Biochemist: The surface this antibody Fv covers is a mostly helical patch of PTS sugar transporter subunit IIB from Bacillota, with charged side chains around a few hydrophobic ones.

The target sequence: MKKIVLLCNQGLSTSVLVKNMREVVERNNLDYLVNAYSVDSAPTTAVDADVILLGPQIRYKQKEIQDLFPEKPVGIIDMAVYGMFDGKKVVIQARELMGV

The starting Fv: VH: DVQLQESGPSLVKPSQTLSLTCSVTGDSITNGAWSWIRKFPGNRLEYMGYVASNGRASYNPSLKSRISITRDTSKNQYYLDLNSVTTEDTATYYCANFDLDYWGQGTLVTVSA VL: DIVLTQSPATLSVTPGNSVSLSCRASQSVGNLLHWYQQKSHESPRLLIKYASQLASGIPSRFSGSGSGTDFTLSINSVETEDFGMYFCQQDFDLLGTFGGGTKLEIK

This is the structural model for those sequences.
């Protein structure tokens, strides 16, 4: 079970993206858990993450989050991908960061 | 802008390995994922596989025992190897970026004795 | 695998008339459905992405609609340069699949 954690400052748009990501995970029989949390909760909610993805609106937080988790891969979701709610491309980005 | 160009033999004998090269200009192949697609006689398109930005490949299950997709970042090229070909592998082979909005011109490969 | 069924297989049209091409998916693909044109001796060309978004450089006479399992490509006032093959492609699977194509030909 790999844990994919999305961090954001917006709830509704991220909820749609997470739903789409979970559908991709199920359709392709991937053993991943996908959850999204407020970026402010990262010290507690991202502790067990295998990969951390930041929403594009909080790109400026990348260094802060990486410093909290020096050994975890951290990436930023492209604004166009986020805006189209493209769950497949975000799952692919997570896989690339995790090395799978 | 990104440009892709296929190169390799146009004729391959049955049981041999089909080997193709895609040369990419206008971007580094480390910045994205890169695909191979083929079109059979009769206009059927098949997604063969891709190599991700991290260098790992994913393959169509129907080809998984025969296909290899690799890259050479120093040459900005990626490759298709398809083993043990038969006449059913005769097709036009395309390289393309992962989003399939940039395509090579395609190369016809005929598998014949 | 997700199967995409395109209909009709061949569509004959007089230039200036409008047409619609159908693509039906065996399972929902959300909006992850793209349309391609391929003319003789050319590479596929992206027309529509995400079911309805016109790709860069594509004339506005092309449009796409639908979501889930039923999708339509529309060409308003077909021009002679539009004849060729049209494919839909689902992008929901890691290795997406293509429809069997619709041939658009002159009547």
């Amino acid at each position: 079970m790999k844990k994919i954690v999305l961090l954001c400052n917006q709830g509704l748009s991220t909820s749609v993206l997470v739903k789409n990501m979970r559908e991709v995970v199920e359709r392709n029989n991937l053993d991943y858990l996908v959850n999204a949390y407020s970026v402010d909760s990262a010290p507690t909610t991202a502790v067990d993450a295998d990969v951390i993805l930041l929403g594009p609106q909080i790109r400026y937080k990348q260094k802060e989050i990486q410093d909290l988790f020096p050994e975890k891969p951290v990436g930023i979701i492209d604004m166009a991908v986020y805006g189209m709610f493209d769950g497949k491309k975000v799952v692919i980005q997570a896989r690339e960061l995790m090395g799978v | 802008d990104v440009q892709l160009q296929e190169s390799g033999p146009s004729l391959v004998k049955p049981s041999q390995t089909l080997s193709l090269t895609c040369s990419v200009t206008g971007d580094s192949i480390t910045n994205g994922a890169w695909s191979w697609i083929r079109k059979f006689p009769g206009n059927r398109l098949e997604y063969m596989g891709y190599v991700a930005s991290n260098g790992r490949a994913s393959y169509n299950p129907s080809l998984k025992s025969r296909i290899s997709i690799t890259r050479d970042t120093s040459k900005n090229q990626y490759y298709l190897d398809l083993n043990s070909v038969t006449t059913e592998d005769t097709a036009t082979y395309y390289c393309a970026n992962f989003d399939l909005d940039y395509w090579g011109q395609g190369t016809l490969v005929t598998v014949s004795a | 695998d997700i199967v995409l069924t395109q209909s009709p297989a061949t569509l004959s049209v007089t230039p200036g008339n409008s047409v619609s091409l159908s693509c039906r998916a065996s399972q929902s693909v959300g909006n992850l459905l793209h349309w391609y044109q391929q003319k003789s001796h050319e590479s596929p060309r992206l027309l529509i992405k995400y079911a309805s978004q016109l790709a860069s450089g594509i004339p506005s006479r092309f449009s796409g609609s639908g979501s889930g399992t039923d999708f339509t490509l529309s060409i308003n006032s077909v021009e002679t340069e539009d004849f060729g093959m049209y494919f839909c492609q689902q992008d929901f699977d890691l290795l997406g699949t293509f429809g069997g194509g619709t041939k658009l030909e002159i009547k």

Structural biologist: All structures and binding outcomes here are computational estimates, and none has been measured. H: and L: mark the antibody's heavy and light chains, numbered sequentially along each, and unprefixed residues are the target's. Each candidate is compared with the parent, the best design so far.

Biochemist: Take H:F98Y + L:L32W. H:F98 in CDR-H3 rests against K88 and I92, while L:L32 in CDR-L1 grazes D86 and K88. Is this likely to harm binding?

Structural biologist: Yes, likely very harmful. No reliable binding pose emerges. Both side chains grow near K88, so crowding is a possible cause.

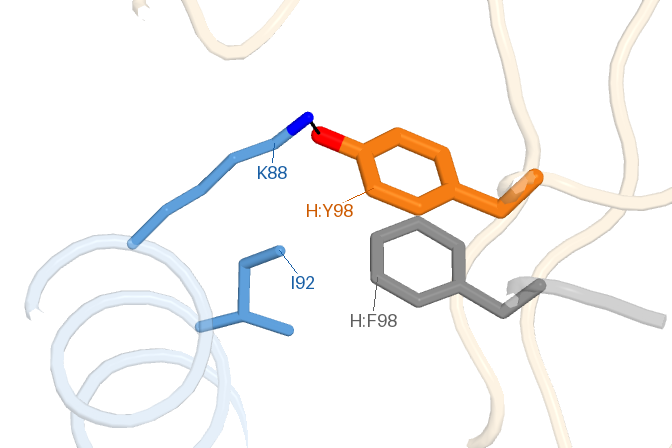
H:F98Y beside K88 and I92, with the old side chain gray, the new one orange and target residues blue. Only one of the repeated predictions is pictured each time, with dashes for its possible hydrogen bonds; a bond that most other predictions lack is treated as absent in the text.

Biochemist: In L:L32H + L:D91E, that leucine changes along with a CDR-L3 aspartate that forms a salt bridge with K88, close to the like-charged D86. Is this expected to enhance or reduce affinity?

Structural biologist: Expected to reduce it greatly, with no dependable pose. Glutamate keeps the charge, so its extra length or the histidine may fit poorly.

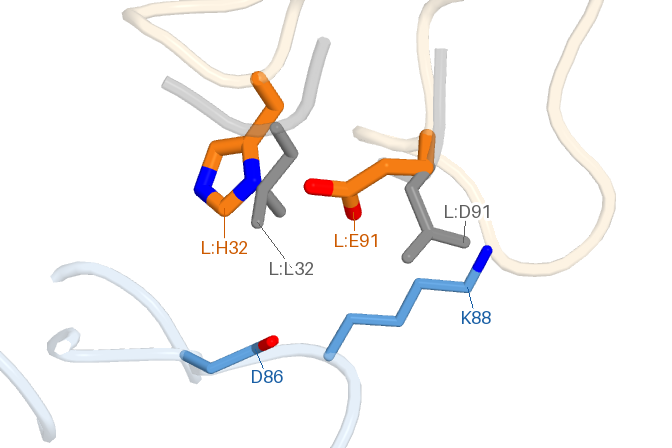
L:D91E and L:L32H with D86 and K88.

Biochemist: Would you expect H:N54F + L:D93Y to destabilise the complex? H:N54 in CDR-H2 skims R95, E96, G99 and V100. L:D93 pairs with R27, and its backbone hydrogen-bonds to K88.

Structural biologist: Yes, it is likely severely destabilised, and the pose becomes uncertain. Two small polar residues turn into bulky rings, which may not fit.

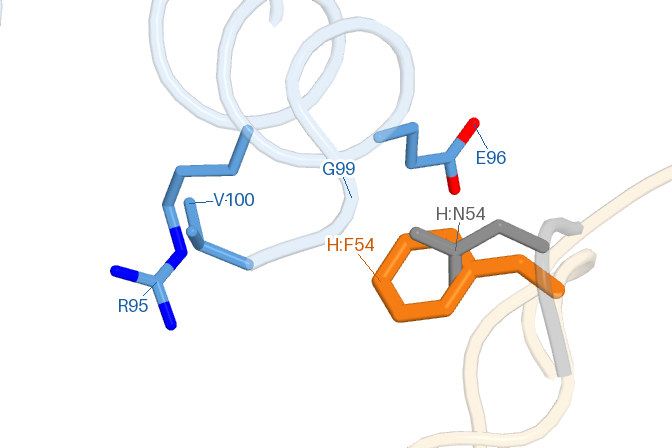
H:N54F near R95, E96, G99 and V100.

Biochemist: Does H:A33I + L:G30S leave binding unchanged? H:A33 in CDR-H1 just reaches E96, and L:G30 in CDR-L1 has no consistent contact.

Structural biologist: No, predicted binding rises sharply, making this the parent. H:I33 only brushes I92 and E96, and L:S30 has no lasting contact. Elsewhere H:S53 gains a backbone hydrogen bond to E96 and H:F98 meets K89, while L:Y50 loses its bonds to D86 and K89. The mutated residues' own contacts don't explain the gain.

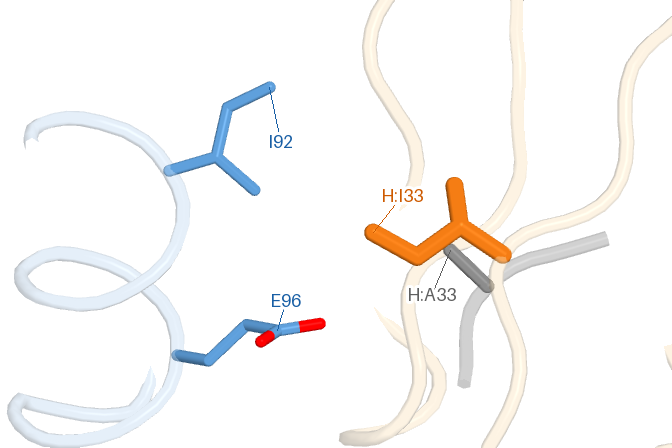
H:A33I with I92 and E96.

Biochemist: Is H:Y50W + H:S53R + L:F92L likely to be harmful? In CDR-H2, H:Y50 lies against I92 and H:S53 hydrogen-bonds to E96. L:F92 in CDR-L3 touches N20 and E23.

Structural biologist: No, likely beneficial, and it becomes the parent. H:W50 stays on I92, H:R53 forms a salt bridge with E96, and L:L92 settles against E23, V24 and R27, its backbone bonding to N28. Charge pairing and a snugger aliphatic fit may both help, but their shares can't be separated.

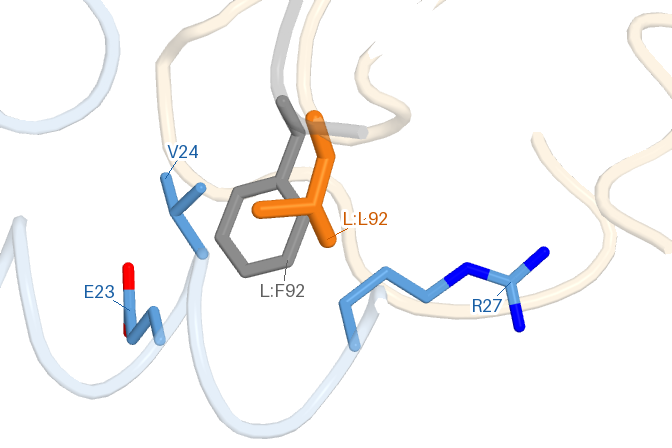
L:F92L with E23, V24 and R27, the old binder laid onto the new pose.

Biochemist: In this parent, H:N54 hydrogen-bonds to the E96 backbone and L:S30 to E23. Is H:N54L + L:S30F expected to enhance or reduce affinity?

Structural biologist: Expected to reduce it strongly. H:L54 touches E96 and L97, but L:F30 makes no stable contact and H:R53 loses its salt bridge. The added hydrophobic contact seems a poor trade for those polar links.

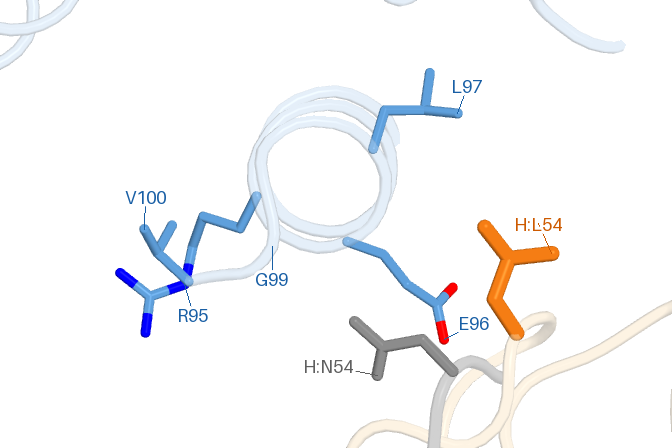
H:N54L among R95, E96, L97, G99 and V100.

Biochemist: Would you expect L:D91N + L:L94I to destabilise the complex? L:D91 has its K88 salt bridge. L:L94 leans on N28 and I92, its backbone bonding to N28 and K88.

Structural biologist: No, stability likely stays about the same, and the parent is kept. L:N91 hydrogen-bonds to K88, while L:I94 keeps the backbone bonds but loses I92. A neutral partner apparently can serve K88.

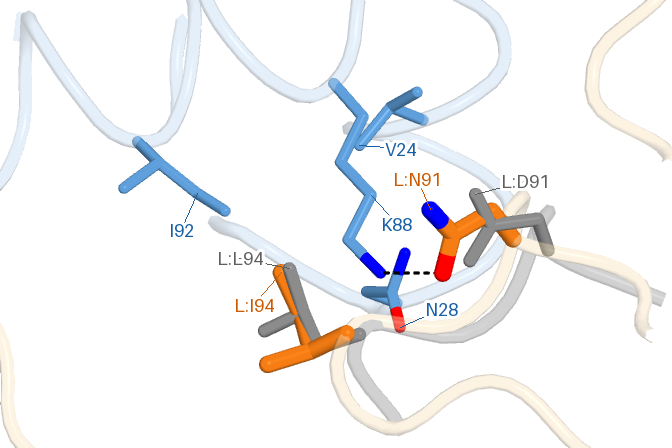
L:L94I and L:D91N with V24, N28, K88 and I92.

Biochemist: Does H:N54W + H:F98W leave binding unchanged? The asparagine holds the E96 backbone, and the phenylalanine contacts K88, K89 and I92.

Structural biologist: No, predicted binding falls steeply. H:W98 keeps those neighbours and H:W54 spreads over I92, R95, E96 and V100. However, the asparagine's bond goes, as do H:A52's contact and H:R53's backbone bond with E96. The bulk may pry CDR-H2 loose.

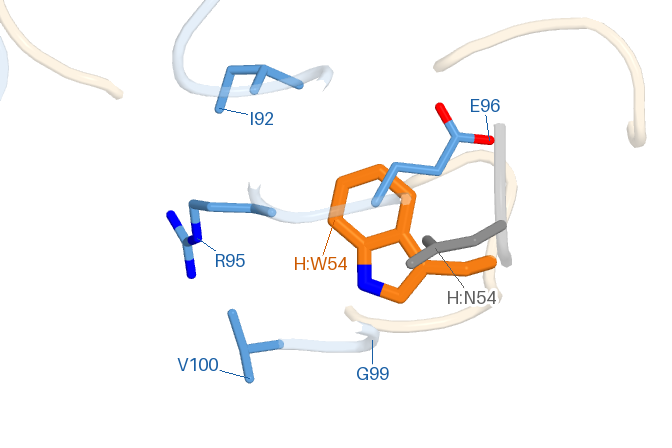
H:N54W with I92, R95, E96, G99 and V100.

Biochemist: Is L:Y50E + L:L94Q likely to be harmful? L:Y50 in CDR-L2 covers M84 and hydrogen-bonds to D86, and L:L94 sits against N28 and I92.

Structural biologist: Yes, likely very harmful, leaving no trustworthy pose. Glutamate could repel D86, and glutamine puts a polar group beside hydrophobic I92.

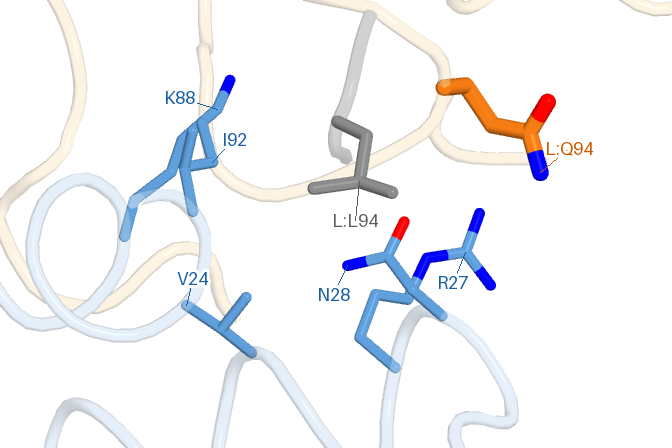
L:L94Q laid onto the parent's pose, with V24, R27, N28, K88 and I92.

Biochemist: L:Q53 in CDR-L2 rests on M84, and L:G96 in CDR-L3 is just within reach of K88. Is L:Q53N + L:G96L expected to enhance or reduce affinity?

Structural biologist: Expected to reduce it. The shorter L:N53 only grazes M84, L:L96 adds little at K88, and H:W50 loses I92. Weaker packing on those hydrophobic residues may be responsible.

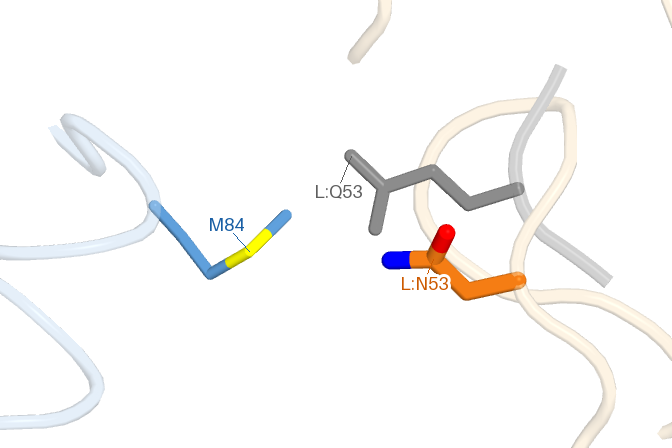
L:Q53N beside M84.

Biochemist: Would you expect H:I33M + H:R53P to destabilise the complex? H:I33 brushes I92 and E96, while H:R53 grips E96 through side chain and backbone.

Structural biologist: Yes, it is likely badly destabilised. H:M33 reaches I92 and H:P53 still touches E96, but the pose moves and neighbouring contacts with E96 vanish. Proline has neither a charge nor a backbone NH, which plausibly undoes that grip.

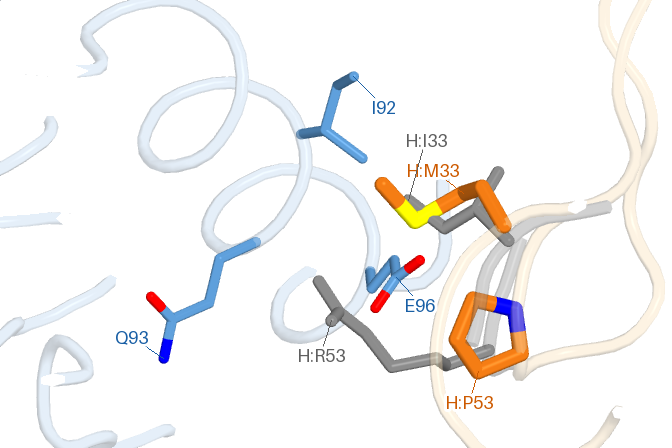
H:R53P and H:I33M with I92, Q93 and E96.

Biochemist: Does H:N54Y + L:D93S leave binding unchanged? These residues bond to the E96 backbone and pair with R27, respectively.

Structural biologist: No, predicted binding goes down. H:Y54 stays against E96, but H:R53 loses its salt bridge there. L:S93 keeps the backbone bond to K88 and lets go of R27. Either loss could contribute.

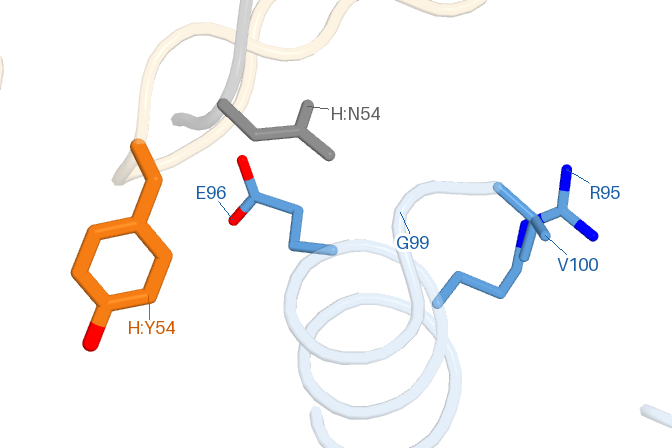
H:N54Y near R95, E96, G99 and V100.

Biochemist: Is L:S28K + L:D93L likely to be harmful? L:S28 in CDR-L1 has no regular contact, and L:D93 lies along R27 in a salt bridge.

Structural biologist: No, likely beneficial, so this is the new parent. L:L93 gives up the salt bridge but still lies along R27 and keeps the backbone bond to K88. The L:K28 backbone bonds to R27, and L:N31 to the M84 backbone. Those bonds, with leucine against arginine's aliphatic stem, may outweigh the charge pair.

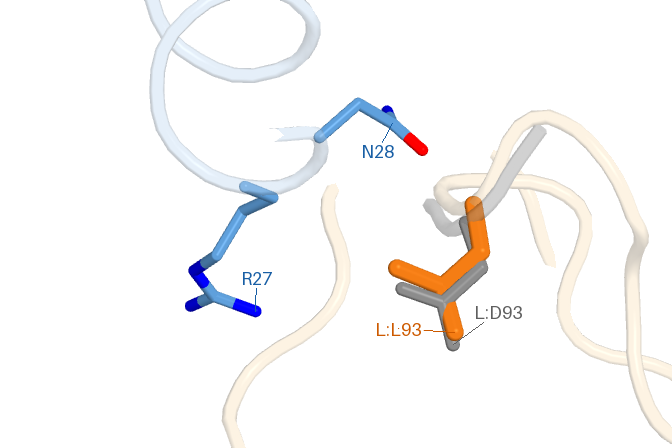
L:D93L with R27 and N28.

Biochemist: H:R56 in CDR-H2 bonds to the G99 backbone and touches V100, while L:L92 nestles against E23, V24 and R27. Is H:R56Y + L:L92G expected to enhance or reduce affinity?

Structural biologist: Expected to reduce it greatly. H:Y56 contacts G99 and V100 without the hydrogen bond, and L:G92 hardly reaches V24 and N28. Glycine probably leaves a gap and loosens the loop.

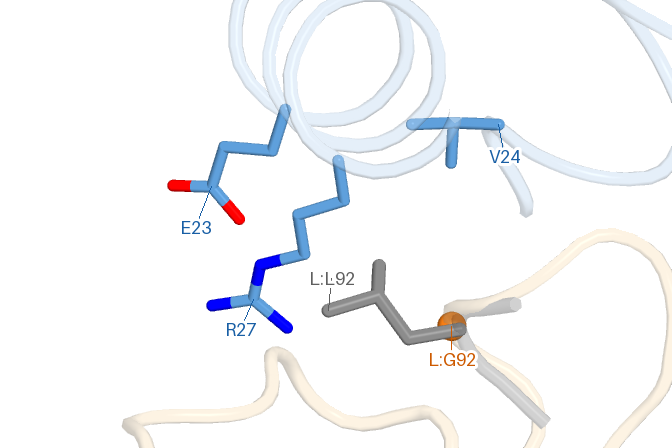
L:L92G with E23, V24 and R27.

Biochemist: Would you expect L:K28S + L:L93E to destabilise the complex? Both current residues contact R27.

Structural biologist: Yes, it is likely destabilised. L:S28 makes no persistent contact, and L:E93 keeps the backbone bond to K88 without pairing with R27. L:N31 also loses M84. An opposite charge alone seems insufficient to hold R27.

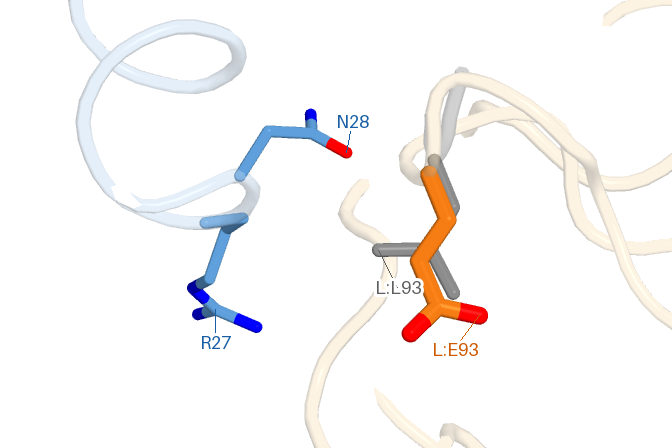
L:L93E near R27 and N28.

Biochemist: Does H:N54S + L:L32P + L:D91G leave binding unchanged? H:N54 holds the E96 backbone, L:L32 skims D86 and K88, and L:D91 pairs with K88.

Structural biologist: No, predicted binding drops sharply, with no credible pose. Glycine removes a side-chain partner for K88, serine may fall short of E96, and proline could distort CDR-L1.

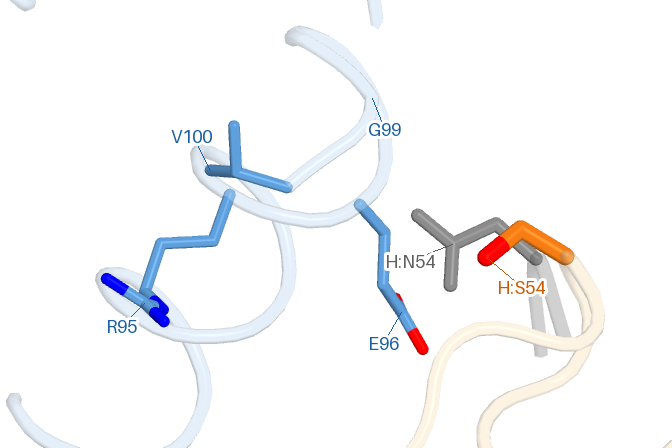
H:N54S laid onto the parent's pose, with R95, E96, G99 and V100.

Biochemist: Is L:Q53L + L:L94V likely to be harmful? The glutamine touches M84, and the leucine N28 and I92.

Structural biologist: Yes, likely harmful. L:L53 still meets M84, and L:V94 keeps its backbone bonds but loses I92. The candidate with L:I94 loses I92 too, at no net predicted cost, so the contacts don't fully explain this.

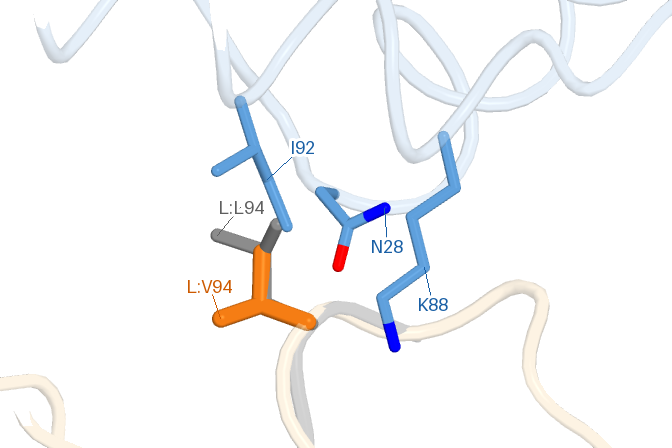
L:L94V with N28, K88 and I92.

Biochemist: Which design comes out best overall?

Structural biologist: The one carrying H:A33I + H:Y50W + H:S53R + L:S28K + L:G30S + L:F92L + L:D93L. It has a confidently modelled interface and is predicted to bind far better than the start.

Its sequence: VH: DVQLQESGPSLVKPSQTLSLTCSVTGDSITNGIWSWIRKFPGNRLEYMGWVARNGRASYNPSLKSRISITRDTSKNQYYLDLNSVTTEDTATYYCANFDLDYWGQGTLVTVSA VL: DIVLTQSPATLSVTPGNSVSLSCRASQKVSNLLHWYQQKSHESPRLLIKYASQLASGIPSRFSGSGSGTDFTLSINSVETEDFGMYFCQQDLLLLGTFGGGTKLEIK

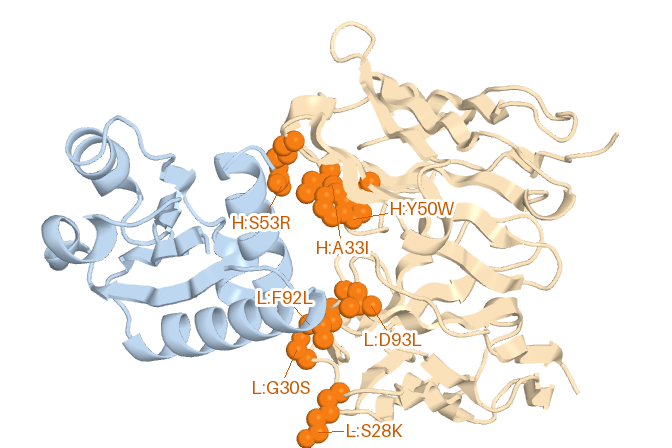
The whole final complex, with the target pale blue, the binder pale orange and side chains that differ from the start as orange spheres.

Biochemist: So what does this target want from a binder?

Structural biologist: Mutations come in groups, so individual preferences are inferences. Around E96, the predictions favor a positive H:R53 and a compact, hydrogen-bonding H:N54, with H:R56 reaching the G99 backbone. They favor aromatic H:W50 and H:F98 against I92, and acidic H:D99 opposite K89. K88 suits a short polar partner at L:91, either aspartate or asparagine.

Along V24, R27 and N28, they favor leucines at L:92, L:93 and L:94, with the loop's backbone bonding to N28 and K88 and the L:K28 backbone to R27. L:Y50 and L:Q53 cover M84, with the tyrosine also bonding to D86.

They argue against replacing H:N54 or L:L32, enlarging H:F98, placing proline at H:53 or glycine at L:91 or L:92, and setting a negative charge at L:50 beside D86.